# Side-chain changes in a minibinder against the MOSPD2 CRAL-TRIO domain

The target was the CRAL-TRIO domain of human motile sperm domain-containing protein 2 (MOSPD2).

Target sequence: ESSIPRWLLEIGVIYLHGYDKEGNKLFWIRVKYHVKDQKTILDKKKLIAFWLERYAKRENGKPVTVMFDLSETGINSIDMDFVRFIINCFKVYYPKYLSKIVIFDMPWLMNAAFKIVKTWLGPEAVSLLKFTSKNEVQDYVSVEYLPPHMGGTDPFKY

Starting binder: DRRADQIAFLVYMLRLQARYGGASRAALDRVYRAFRDALRRHGASDSELARFRRAFERFLRSL

Predicted complex (target, then binder):
Amino acid sequence: ESSIPRWLLEIGVIYLHGYDKEGNKLFWIRVKYHVKDQKTILDKKKLIAFWLERYAKRENGKPVTVMFDLSETGINSIDMDFVRFIINCFKVYYPKYLSKIVIFDMPWLMNAAFKIVKTWLGPEAVSLLKFTSKNEVQDYVSVEYLPPHMGGTDPFKY
Amino acid sequence: DRRADQIAFLVYMLRLQARYGGASRAALDRVYRAFRDALRRHGASDSELARFRRAFERFLRSL
């Protein structure tokens, strides 16, 4: 339908690559590449739909695991409106396709913020949230699918 | 100032609470107390906690 701007695809803020230890596809959201811009919210919706439809065609609708990579993000750069938007997109459009949400490199301050985010989510989504450090993320994703900054060996570059 | 950035972020989260989760005084007070306690657990001094309290009070007046 409407085309997604190529620059948005190319920066790799959202992409699919690899699998978690349960065989679910990894849906990557790299927060450091997120641009706080309300004018692009429709394009970001299209980007999510683009990747999820591409996944659905290839994987027969198996669930995904969302990877929120917060590394290298200054606290003033964090866009919780965008985080809320992503979570709501899964709740509304793909409710059966969310296995878990893994949040990487979350400082203690984000744990405090999570108490707020929990009140915007339903109980199902709350039960799916996993907050991880470098040592903990390996409980969910094998090192072969983790980038080096997460303690992995995946050579993939988007 | 790292603490000032943290306080600004927590006030930002209070603003989002008012936008998305309801602006009742009880709800905002509950969130404020949780944030204050987290700041205290992570080494905020009494003066830093007072700065956060004042920022919260300014935020309430802005509603």

All structures and binding effects described here were computed rather than measured, and would need to be confirmed in the lab.

## 1. F52→L

Changing F52→L in the binder's third helix was predicted to improve binding. Neither side chain made a lasting contact with the target, so the effect was presumably indirect, perhaps through how the helices settled together. Elsewhere, binder D5 gained a hydrogen bond to target N76 and binder F35 reached target L109, while losses included the salt bridge from binder R19 to target D81. This candidate became the parent.

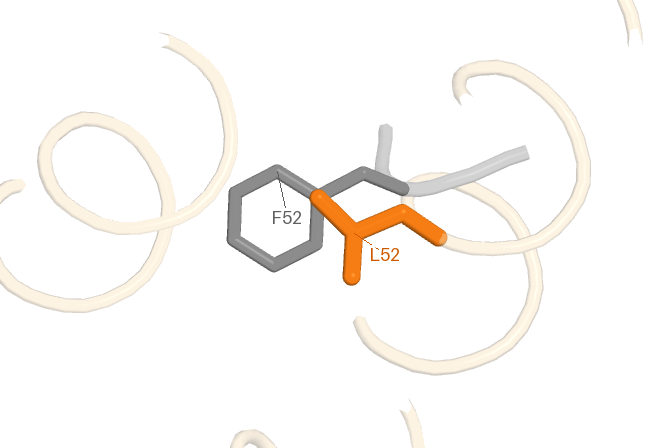
F52→L, with the old side chain in gray and the new one in orange; target residues, blue in close-ups, are too distant to appear here. Throughout, dashed lines are the polar contacts of just the one model drawn; only those that persist from model to model count as bonds in the text.

## 2. H42→Y

With H42→Y in binder helix 2, predicted affinity fell. Tyrosine rested against target W108 just as histidine had, but binder Q6 lost its contact with that tryptophan. The larger ring may have disturbed the fit around W108. The parent kept H42.

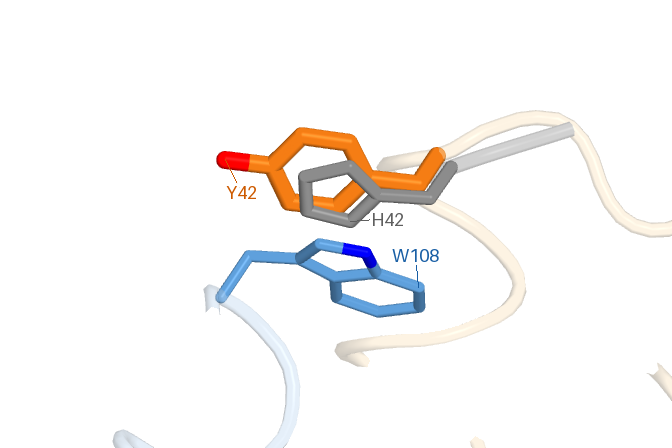
H42→Y beside target W108.

## 3. Q17→Y

The candidate carrying Q17→Y in helix 1 was expected to be a weaker binder. Glutamine had hydrogen-bonded to target W120, whereas tyrosine leaned on target I116. Binder D5 also let go of target N76. New nonpolar contacts elsewhere apparently did not make up for the lost hydrogen bonds, and the change was dropped.

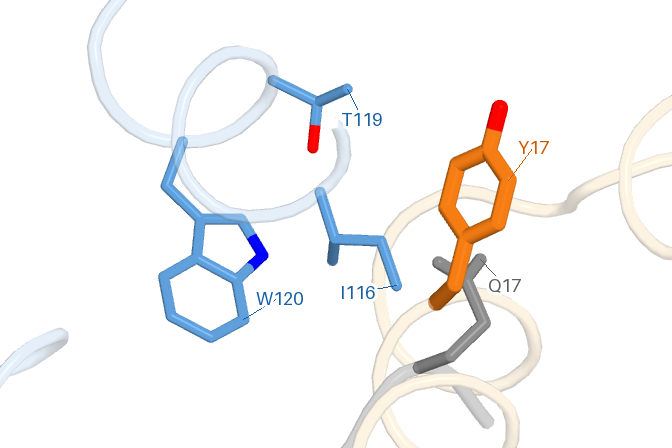
Q17→Y with target I116, T119 and W120.

## 4. A38→Y

Computed binding went down sharply with A38→Y in binder helix 2. The alanine's methyl group had sat against target W108, where a much larger side chain may have been hard to accommodate. This candidate could not be placed reliably on the target, so that explanation remained tentative. A38 stayed.

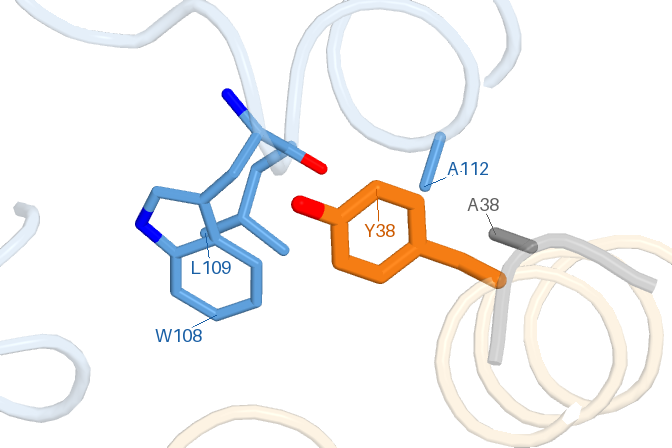
A38→Y with target W108, L109 and A112.

## 5. F9→W

F9→W in binder helix 1 was predicted to impair binding. Phenylalanine had occupied a hydrophobic patch formed by target I75, L109, M110 and A113. Tryptophan hydrogen-bonded to the target's I75 backbone and reached its I78 and M80, but left L109 and A113.

Farther along the helix, binder L16 came away from target M80, and binder Y20 lost its hydrogen bond to target D81. The bigger ring probably shifted the helix at a cost greater than its local gains. The parent retained F9.

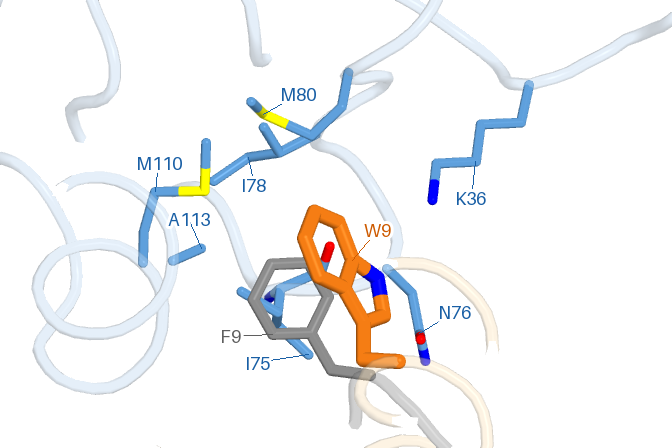
F9→W among target residues including I75, I78, M80, M110 and A113.

## 6. R2→D

Predicted affinity rose slightly with R2→D, near the start of binder helix 1. Neither residue engaged the target consistently, but the salt bridge between binder R19 and target D81 returned. Aspartate generally suits the amino end of a helix, where its negative charge complements the helix dipole, so it may have steadied this one. The change joined F52→L in the new parent.

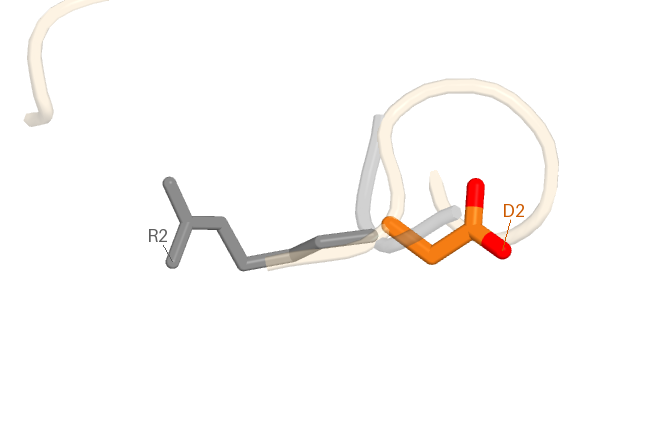
R2→D, with no target residue near enough to be shown.

## 7. Y20→N

Y20→N in binder helix 1 was predicted to be tolerated, with binding about level with the parent's. Like tyrosine, asparagine hydrogen-bonded to target D81 and touched target R84 and W120, and it added a hydrogen bond to R84. Losses elsewhere, including the contact between binder M13 and target W120, may have offset that gain. The change was not carried forward.

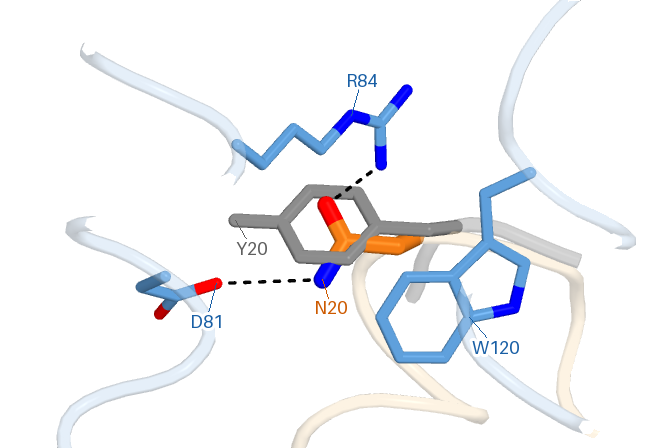
Y20→N with target D81, R84 and W120.

## 8. A38→E

Introducing A38→E in binder helix 2 sent computed binding down. Glutamate lay against target A112 and gave up alanine's contact with target W108. Despite some new contacts elsewhere, binder Q6, F9 and M13 parted from target W108, A113 and I116, respectively. A longer, charged side chain seemed a poor match for this nonpolar surface, and the parent was unchanged.

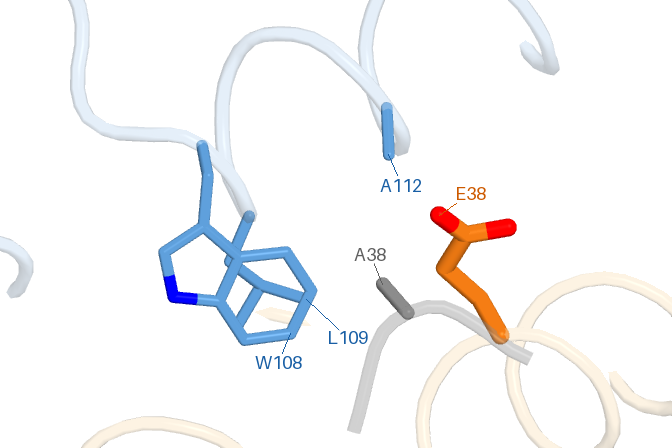
A38→E near target W108, L109 and A112.

## 9. A38→Y

A38→Y, now made on the parent containing R2→D, was again predicted to be severely damaging. Where alanine had touched only W108 on the target, tyrosine spread over W108, L109, N111 and A112, with hydrogen bonds to N111 and the W108 backbone.

Those contacts looked favorable and did not explain the result. However, binder F9 lost target L109 and binder M13 lost target W120. As with glutamate, extra bulk here may have pushed helix 1 out of its best position. Alanine was kept.

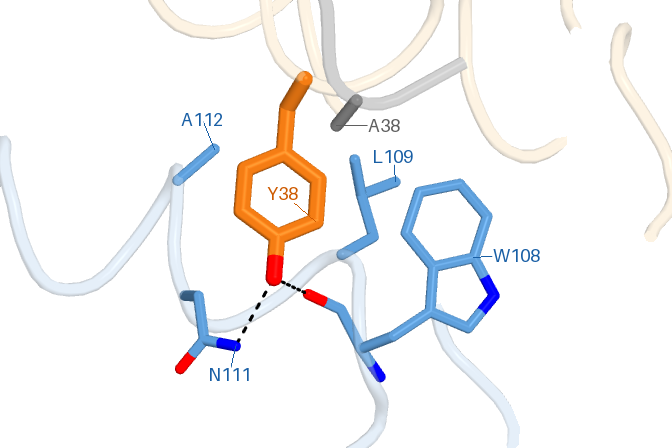
A38→Y alongside target W108, L109, N111 and A112.

## 10. M13→F

Predicted affinity fell steeply when M13→F was made in binder helix 1. Methionine had nestled among target M80, A113, I116 and W120. Its flexible chain plausibly fitted a space that a rigid ring could not, although no trustworthy bound arrangement emerged to check this against. The candidate was discarded.

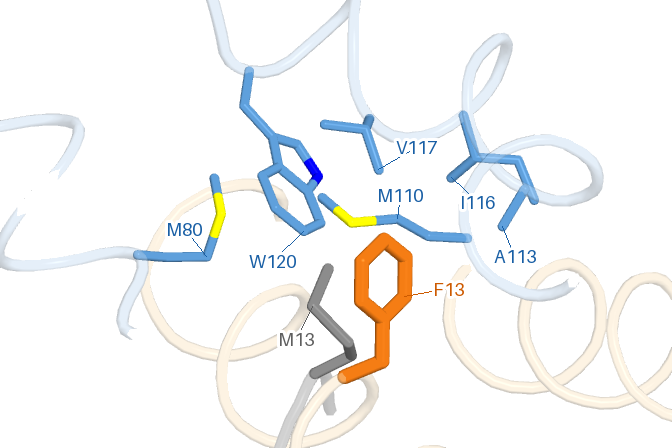
M13→F among target M80, M110, A113, I116, V117 and W120.

## 11. Y12→H

The Y12→H candidate, changed in helix 1, was expected to be a stronger binder. Histidine kept tyrosine's contact with target M80 and its hydrogen bond to that residue's backbone, but not the bond to the target's D81 backbone. Binder D5 also lost its hydrogen bond to target N76.

In exchange, binder F9 reached target I78 and binder L39 reached target L109. The smaller ring may have let the hydrophobic surfaces close up. This candidate became the parent.

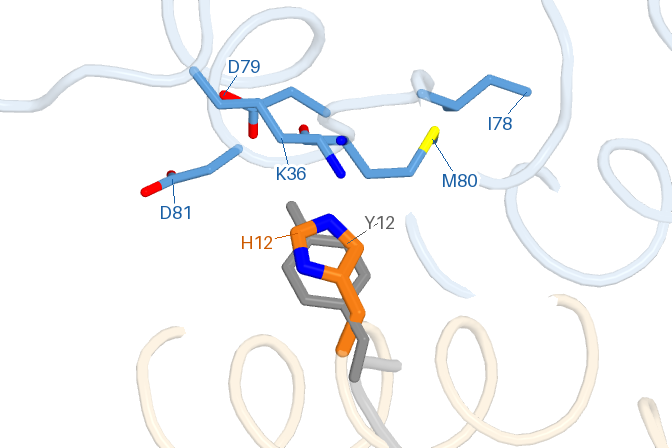
Y12→H with target K36, I78, D79, M80 and D81.

## 12. Y20→L

Computed binding was essentially unchanged by Y20→L in binder helix 1. Leucine still lay against target R84 and W120 but could not hydrogen-bond to target D81. Together with the asparagine result, this suggested that neither the ring nor that bond was essential. Y20 remained.

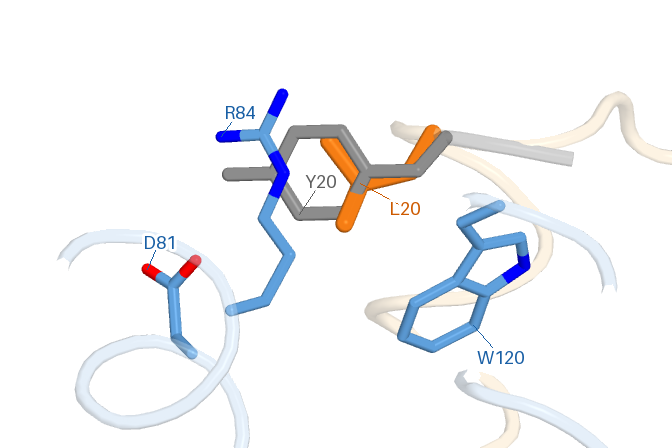
Y20→L beside target D81, R84 and W120.

## 13. L39→V

L39→V in binder helix 2 left predicted affinity about where it was. The shorter valine still met target W108 but no longer reached target L109, which implied that this particular L109 contact contributed little by itself. The parent kept leucine.

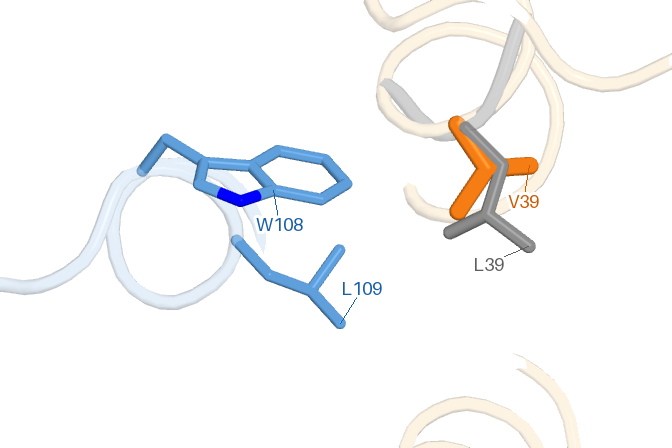
L39→V with target W108 and L109.

## 14. H12→K

The change H12→K in binder helix 1 was predicted to be tolerated, with no clear gain or loss. Lysine left target M80 and hydrogen-bonded to the side chain and backbone of target N76. Those bonds may have been balanced by its closeness to the similarly charged target K36, and by binder F9 losing target I78. Histidine stayed.

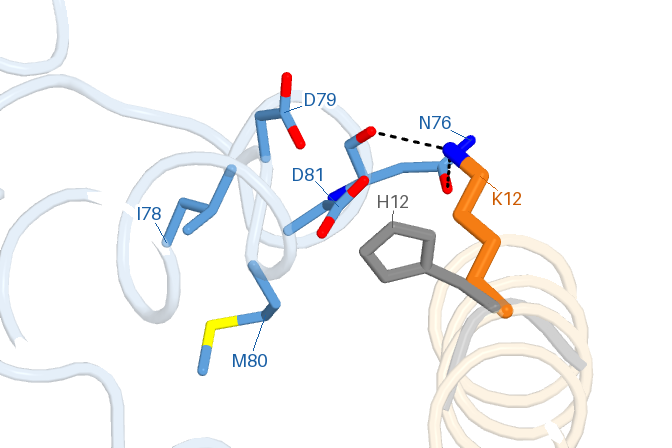
H12→K with target N76, I78, D79, M80 and D81.

## The best design and what the target favored

The best design combined F52→L, R2→D and Y12→H. It was expected to be a much stronger binder than the starting design, although its interface was predicted with only moderate confidence.

Final binder: DDRADQIAFLVHMLRLQARYGGASRAALDRVYRAFRDALRRHGASDSELARLRRAFERFLRSL

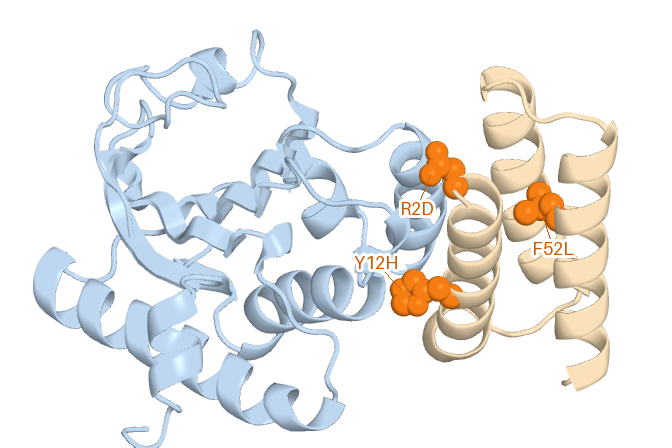
The final complex, with the target in pale blue, the binder in pale orange and the changed side chains as orange spheres.

The predictions favored a closely fitted hydrophobic center on binder helix 1: phenylalanine at 9 against target I75, I78, M80, L109 and A113, and flexible methionine at 13 reaching target I116 and W120. Beside these, they preferred glutamine to tyrosine at binder position 17, where it hydrogen-bonded to target W120. Histidine outperformed tyrosine at binder position 12, and lysine did about as well as histidine.

Around target W108, they favored a small alanine at binder position 38 and histidine over tyrosine at 42, with leucine or valine acceptable at 39. Binder position 20 accepted tyrosine, asparagine or leucine, each touching target R84 and W120. Away from the interface, binder L52 and, slightly, D2 were predicted to be advantageous.

The main thing to avoid was added bulk on the binding face. Larger side chains at binder positions 9, 13, 17, 38 and 42 all lowered predicted affinity, even when they formed new hydrogen bonds.